Target, a DUF6876 domain-containing protein from Cyanophyceae: MKTPQEIASELNQFYGSATLYKHWLGLKYTEGIQYLAQEANCYWLLDAIASHQTKNLLLNPKLREFQIWHLRVQENSGILICEWDTNQEVLRQEIKYTDFPLSHIKLYLVEKVLMLPNEY

Starting binder, a nanobody (VHH): QVQLVESGGGMVQPGGSLRLSCAASGFDFSKDLISWVRRAPGKGPEWVSTIIRSGDFKDYADSVKGRFTISRDNAKNTLYLQMNSLKPEDTALYYCAKIEISGDRFRKYWGQGTQVTVSS

Co-folded model of the target and the binder:
């Protein structure tokens, strides 16, 4: 089993993607996100982000173009936050329990494709 | 064909400033998201900053936040990175990058890079 440090280091090795994977709710994601979901056992995070892509949320064209997602974890709980711009939080979701191994991860959603910032 | 050409690198003392440029051609620059990425000696790529097509949203790695400013001039097809309060750990080859998403395809384009060296 990989340590949090090993996972974080390996995430930095993704600088693009040759393949896009499909989430059943219509979200696509990169090789780096697939690695994250497998190694951190966090397919639930992809589910959570995909479930927030509602008709009401996507009436805002800026959110159709670009979203920033943060997961912040302290002890065994976390908070999932979406921003469309610096300091422009549009939603947050409390995560009552998570064993996600990193204290923070930032993800981009670019035109329905979820990716690591370094893959952009 | 897509081309990205970085310039403006050089040698500077700690605390100094540099302004990098990225000249873009072969695509509609005004409609793309563009990022800066750096590679320090012996290390892999590290994302630095991203700017969206309108210029409204800008994002930065924690290590450069407050010191670096990304901007774009769509009339000149040019991306900029203003680097202030430079530190030895900012020494790296700096690239601009763009992504292209088409259907299920994801492709990333990079320039040749421009060297930034921060030393006494």
């Amino acid at each position: 089993m990989k340590t949090p440090q090993e996972i974080a280091s390996e995430l930095n090795q993704f600088y693009g993607s040759a393949t896009l994977y499909k989430h059943w709710l219509g979200l696509k994601y990169t090789e780096g996100i697939q690695y994250l979901a497998q190694e951190a056992n966090c397919y639930w995070l992809l589910d959570a982000i995909a479930s927030h892509q509602t008709k009401n949320l996507l009436l805002n064209p800026k959110l159709r173009e670009f979203q920033i997602w943060h997961l912040r974890v302290q002890e065994n709980s976390g908070i999932l936050i979406c921003e469309w711009d610096t300091n422009q939080e549009v939603l947050r979701q409390e995560i009552k329990y998570t064993d996600f191994p990193l204290s923070h991860i930032k993800l981009y959603l670019v035109e329905k494709v979820l990716m690591l910032p370094n893959e952009y | 064909q897509v081309q990205l050409v970085e310039s403006g690198g050089g040698m500077v003392q700690p605390g100094g400033s540099l302004r990098l440029s990225c000249a873009a051609s072969g695509f509609d620059f005004s409609k793309d998201l563009i990022s800066w990425v750096r590679r320090a000696p012996g290390k892999g790529p590290e994302w630095v900053s991203t700017i969206i097509r309108s210029g409204d949203f800008k994002d930065y790695a924690d290590s450069v936040k407050g010191r670096f400013t990304i901007s774009r001039d769509n009339a000149k097809n040019t991306l900029y990175l203003q680097m202030n309060s430079l530190k030895p750990e900012d020494t790296a080859l700096y690239y601009c990058a763009k992504i292209e998403i088409s259907g299920d395809r994801f492709r990333k384009y990079w320039g040749q890079g421009t060297q930034v060296t921060v030393s006494s």

The site on the target spans helices, strands and loops. One part includes K62, E65, F66 and the strand residues E83 to D85. Another takes in the loop from Y15 to L20, with K22 and K28. K106, Y108 and the end of the chain, from P117 to Y120, round out the surface.

All structures and binding effects here are computed, and none is measured in an experiment. Each round modifies the best design so far, called the template. Residues are numbered sequentially along each chain, not by an antibody scheme, and substitutions are always in the binder.

## Round 1: F57R

Problem: What happens when F57R puts arginine in place of a CDR2 phenylalanine?

Solution: It is predicted to boost binding greatly, and becomes the template. Phenylalanine rests against target F66, I68 and D85. Arginine lies along target K62, W84 and D85, and hydrogen bonds to the backbone of K62, F66 and W84. Its long reach and hydrogen bond donors probably suit the carbonyls here, which a phenyl ring cannot satisfy.

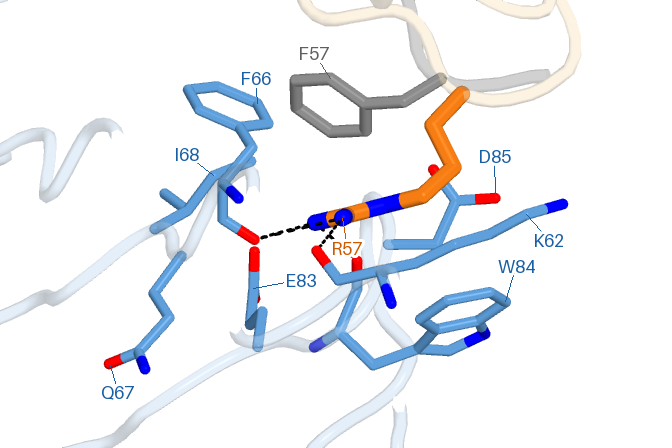
F57R near target K62, F66 and W84, with the old side chain gray, the new one orange and target residues blue. Only one of the repeated predictions is pictured each time, with dashes for its possible hydrogen bonds; the text goes by what most predictions agree on, which may be fewer bonds.

## Round 2: D56N and R57L

Problem: How does CDR2 fare with two charges removed by D56N and R57L?

Solution: The pair is predicted to weaken binding, so the template stays. N56 loses the salt bridge to target K62. L57 still touches target F66, W84 and D85, but makes none of arginine's hydrogen bonds. Either loss could be responsible.

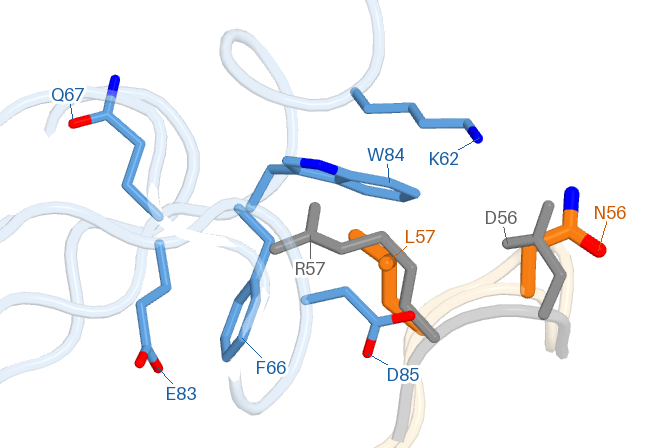
D56N and R57L beside target K62, F66, W84 and D85.

## Round 3: F106M

Problem: What does F106M, exchanging a ring for a flexible chain, do in CDR3?

Solution: This substitution is predicted to strengthen binding and is carried forward. Methionine keeps phenylalanine's contacts with target S17, L20 and T30, and its backbone gains a hydrogen bond to that of target A18. A slimmer hydrophobic side chain may settle more easily against this loop.

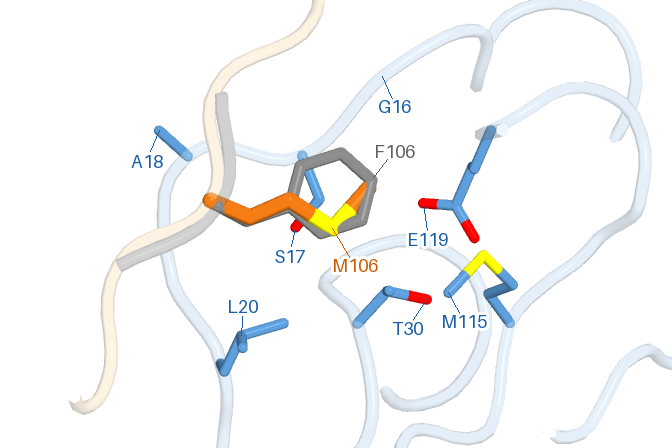
F106M among target S17, A18, L20 and T30.

## Round 4: R57W

Problem: How does tryptophan compare with arginine in CDR2, as R57W?

Solution: It is predicted to diminish binding sharply, and R57 stays. The indole covers target F66, I68, W84 and D85, but the hydrogen bonds to the target backbone disappear. Aromatic packing seems a poor replacement for them.

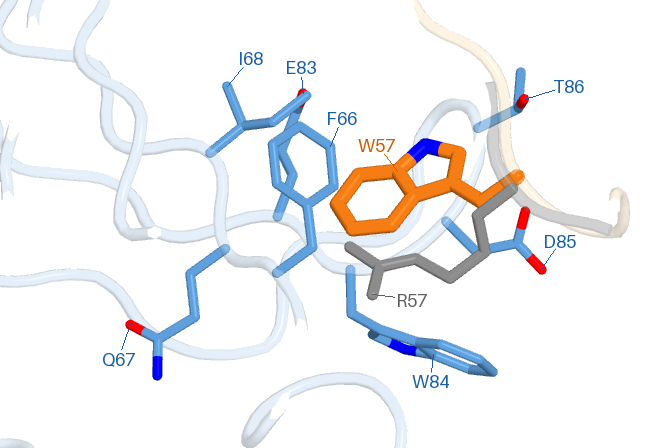
R57W against target F66, I68, W84 and D85.

## Round 5: D59S

Problem: What follows when D59S makes a CDR2 aspartate small and neutral?

Solution: The change is predicted to be very damaging and is dropped. D59 forms a salt bridge with target K106 and hydrogen bonds to target T86 and Y108. Serine instead meets target K62, F66, W84 and D85 in a shifted pose, while binder L33 loses hold of target Y120. The carboxylate may help position the whole nanobody.

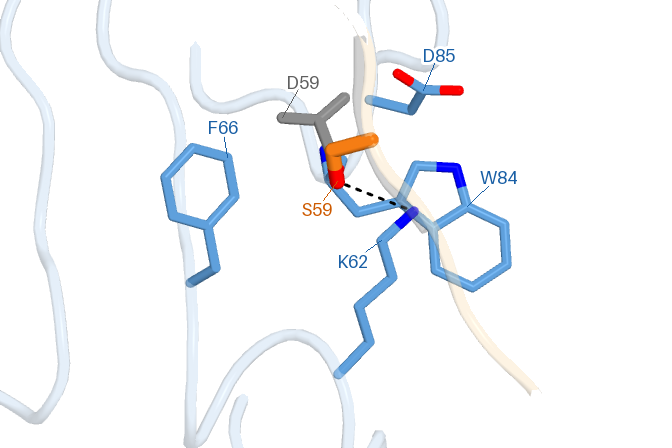
D59S near target K62, F66, W84 and D85, with the old binder laid onto the new pose.

## Round 6: D104H

Problem: What is the effect of replacing a CDR3 aspartate through D104H?

Solution: It is predicted to be tolerated, with no clear gain, so D104 remains. Histidine gives up the salt bridges to target K22 and K28 but keeps the backbone hydrogen bond with target L20. Those charge pairs may be worth little, as is common where water competes for them.

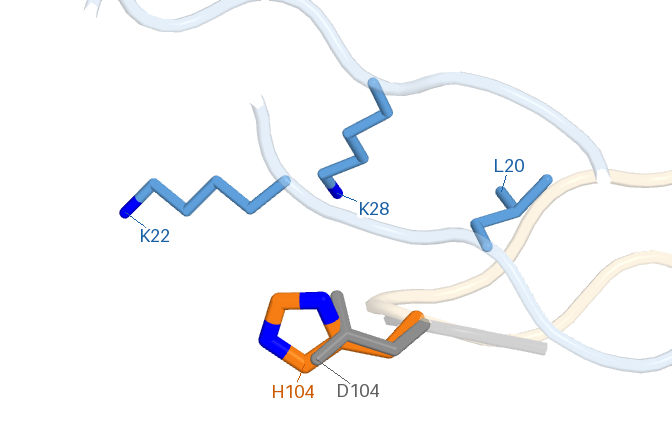
D104H with target L20, K22 and K28.

## Round 7: T50I and D59Y

Problem: How do the larger side chains of T50I and D59Y perform in CDR2?

Solution: Together they are predicted to weaken binding severely, and neither is kept. T50 and D59 both hydrogen bond to target Y108. Those bonds vanish, along with the salt bridge to target K106, and both new residues lean on target F66. The result echoes D59S, though T50I may share the blame.

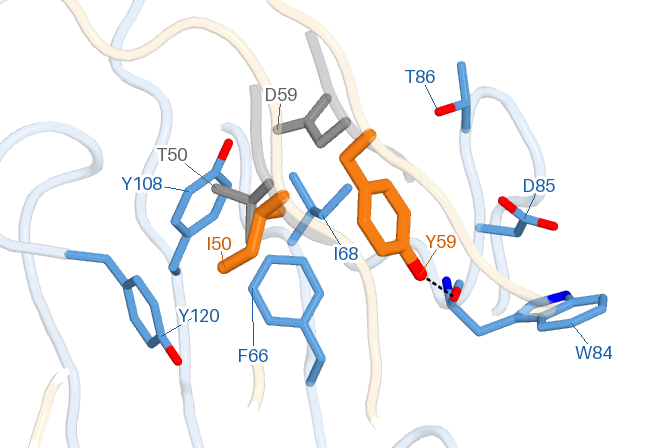
T50I and D59Y near target F66, D85, Y108 and Y120.

## Round 8: R53A

Problem: What happens if R53A trims a CDR2 arginine to a methyl group?

Solution: Binding is predicted to stay about level, and the template is unchanged. Salt bridges to target E65 and E111 go, while the residue's backbone still hydrogen bonds to E65. As at binder position 104, the charge looks dispensable.

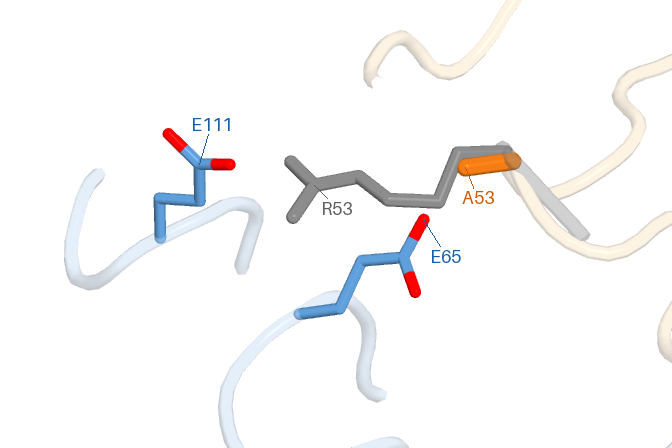
R53A beside target E65 and E111.

## Round 9: R57P

Problem: How does CDR2 respond to the rigid ring introduced by R57P?

Solution: Proline is predicted to be highly damaging, so arginine remains. It sits against target F66, W84 and D85 but has no donor to replace arginine's hydrogen bonds to the target backbone. That loss probably matters, and proline may also constrain the loop.

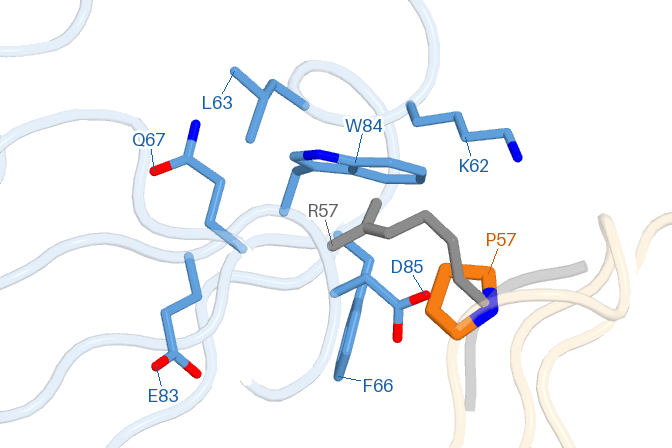
R57P near target K62, F66, W84 and D85.

## Round 10: D59T

Problem: What does a branched, hydroxyl-bearing residue do in CDR2, through D59T?

Solution: It is predicted to diminish binding greatly and is set aside. Threonine leaves aspartate's partners, target K106 and Y108, for target F66, W84 and D85. With serine giving a similar result, a hydroxyl appears unable to stand in for the carboxylate.

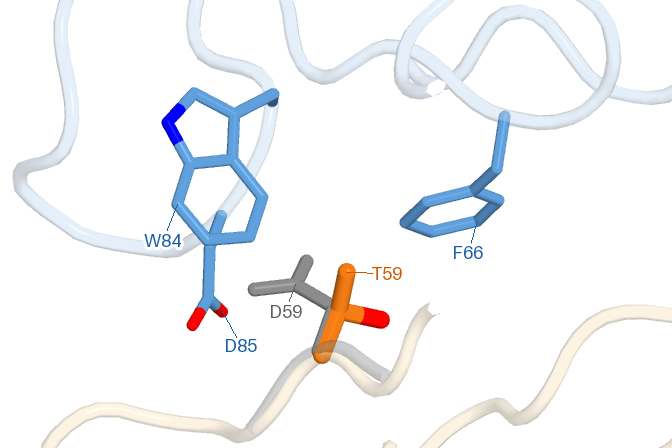
D59T by target F66, W84 and D85, with the old binder laid onto the new pose.

## Round 11: I52N and I99V

Problem: What comes of replacing two isoleucines, with I52N in CDR2 and I99V in CDR3?

Solution: The combination is predicted to be advantageous and becomes the template. N52 only grazes target E65 and F66, where isoleucine packs against them. V99 keeps contact with target Y120 but lets go of M115. Meanwhile, binder T50 reaches target F66, and binder R57 trades its contact with target K62 for a hydrogen bond to the E83 backbone. The interface may settle differently, but the contacts give no clear explanation, and neither substitution can be credited alone.

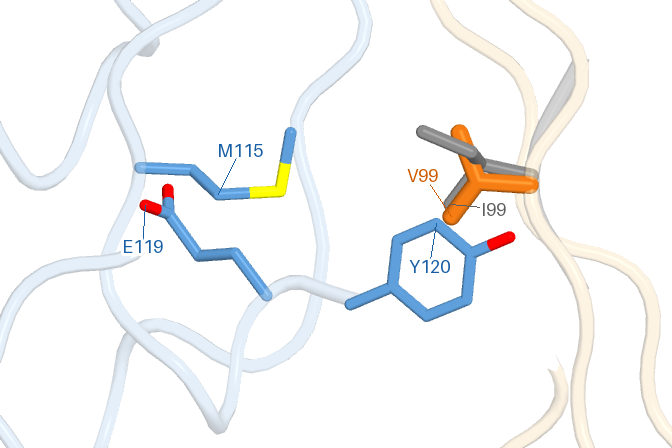
I99V beside target M115, E119 and Y120.

## Round 12: L33Y and S35F

Problem: How does CDR1 take two aromatic rings, L33Y and S35F?

Solution: They are predicted to weaken binding drastically and are discarded. In the template, L33 nestles among target E65, F66, V110 and Y120, and S35 hydrogen bonds to the Y120 backbone. The variant cannot be placed reliably on the target, so crowding is only a guess.

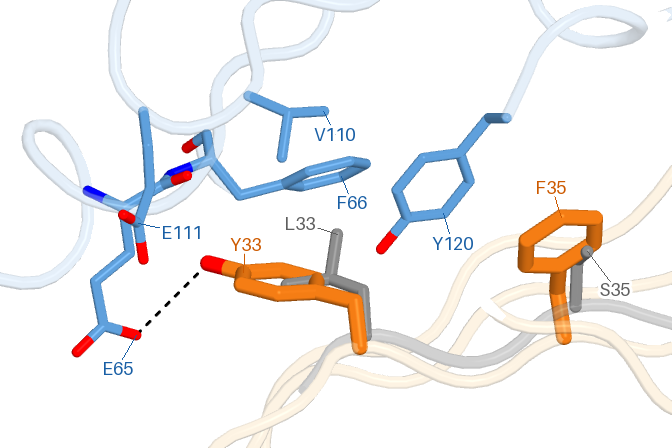
L33Y and S35F with target E65, F66, V110 and Y120.

## Round 13: K108V

Problem: What happens when K108V puts a short hydrophobic residue in place of a CDR3 lysine?

Solution: This is predicted to diminish binding steeply, and K108 stays. Lysine hydrogen bonds to the backbone of target Y15, N118 and Y120, whereas valine hardly reaches the surface. Binder M106 also loses its bond to target A18. Since Y120 ends the target chain, a positive amine may be especially welcome near its terminal carboxylate.

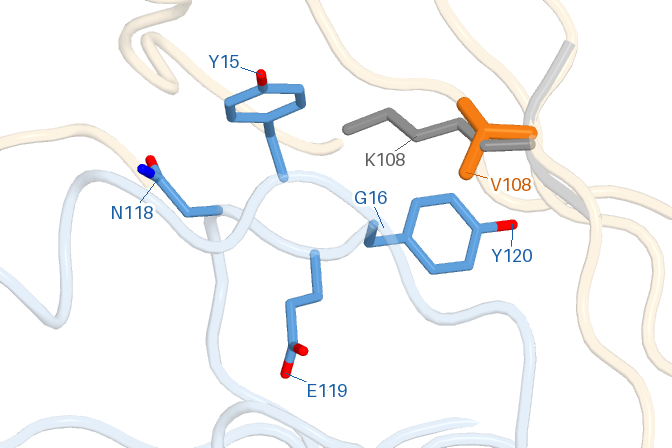
K108V near target Y15, N118, E119 and Y120.

## Round 14: S35F

Problem: What does S35F do in CDR1 on its own?

Solution: It is predicted to be very damaging, and serine is retained. The ring presses against target Y120 in place of serine's hydrogen bond. Binder W110 loses target Y15, and binder K65 comes near the like charge of target K106. Bulk here probably displaces the nanobody, which could be enough to explain round 12.

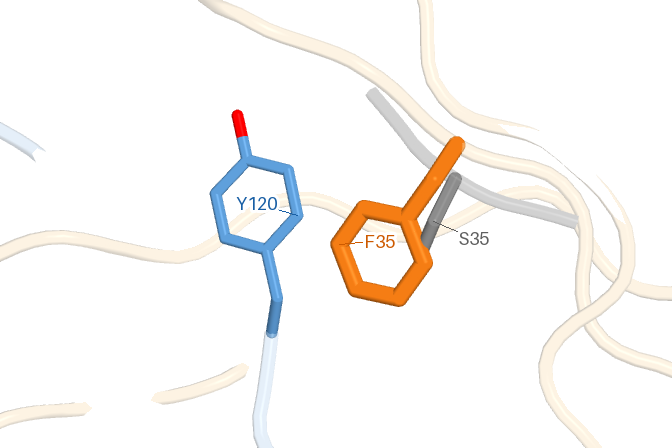
S35F beside target Y120.

## Round 15: D104Q and M106I

Problem: How do D104Q and M106I work together in CDR3?

Solution: The pair is predicted to be tolerated without clear benefit, so the template stands. Q104 loses the salt bridge to target K28 but touches K22 and bonds to the L20 backbone. I106 contacts target S17, A18 and L20 without methionine's backbone hydrogen bond, suggesting that this bond is not essential.

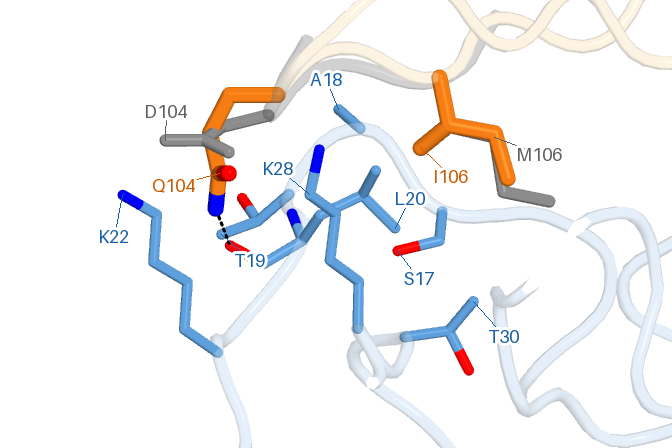
D104Q and M106I among target S17, A18, L20, K22 and K28.

## Round 16: R105F

Problem: What changes when R105F makes a CDR3 arginine aromatic?

Solution: The substitution is predicted to be roughly neutral and is not adopted. Both side chains merely brush target A18 and L20, so there is probably little to gain or lose.

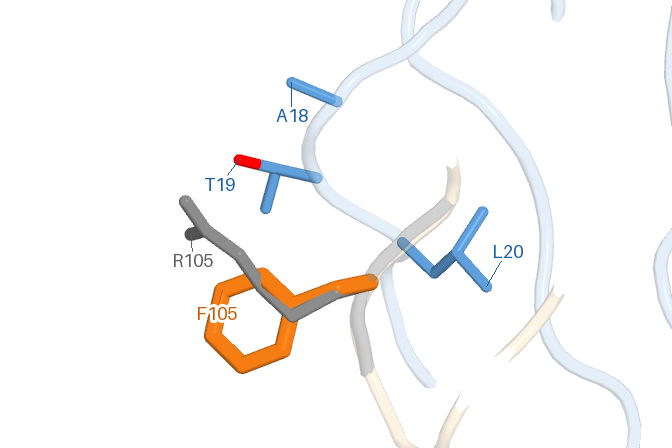
R105F near target A18, T19 and L20.

## Round 17: I34P

Problem: What is the effect of a proline in CDR1, through I34P?

Solution: It is predicted to weaken binding, and I34 stays. Isoleucine only skims target Y120, and proline makes no consistent contact. However, neighboring binder L33 loses its packing with target E65 and V110, which suggests an indirect effect through backbone shape.

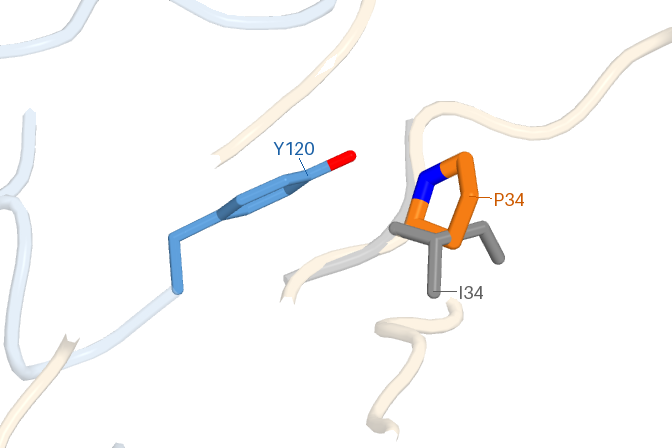
I34P near target Y120.

## What this target wants

The best design carries I52N, F57R, I99V and F106M. It has a confidently modelled interface and is predicted to bind far better than the start.

Its sequence: QVQLVESGGGMVQPGGSLRLSCAASGFDFSKDLISWVRRAPGKGPEWVSTINRSGDRKDYADSVKGRFTISRDNAKNTLYLQMNSLKPEDTALYYCAKVEISGDRMRKYWGQGTQVTVSS

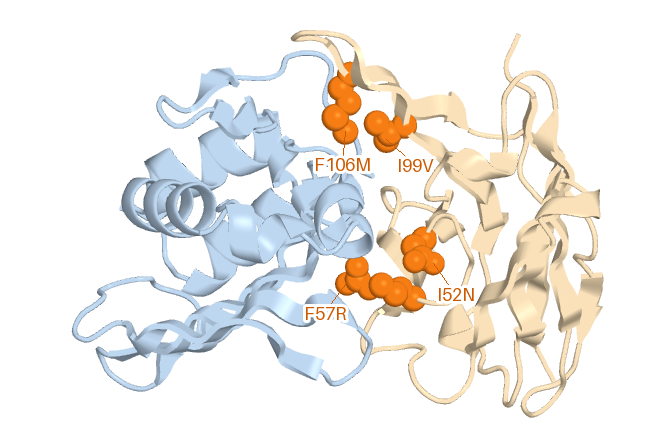
The whole final complex, with the target pale blue, the binder pale orange and side chains that differ from the start as orange spheres.

The predictions favor well-placed polar side chains at three binder positions. Arginine at 57 donates hydrogen bonds to the target backbone around F66 and W84. Aspartate at 59 pairs with target K106 and Y108. Lysine at 108 reaches the backbone at the target's C-terminal end. Every variant that replaces one of these is predicted to bind less well.

Around them, the predictions favor modest size: a small polar serine at 35, and a nonaromatic hydrophobic residue such as methionine at 106. Asparagine at 52 and valine at 99 are favored as a pair, and binder L33 packs broadly, though it is never varied alone.

The charges at binder positions 53, 104 and 105 appear negotiable, even where they form salt bridges. The changes to avoid, by these predictions, are hydrophobic replacements at 57 or 108, loss of the carboxylate at 59, a bulky ring at 35, and proline at 34 or 57.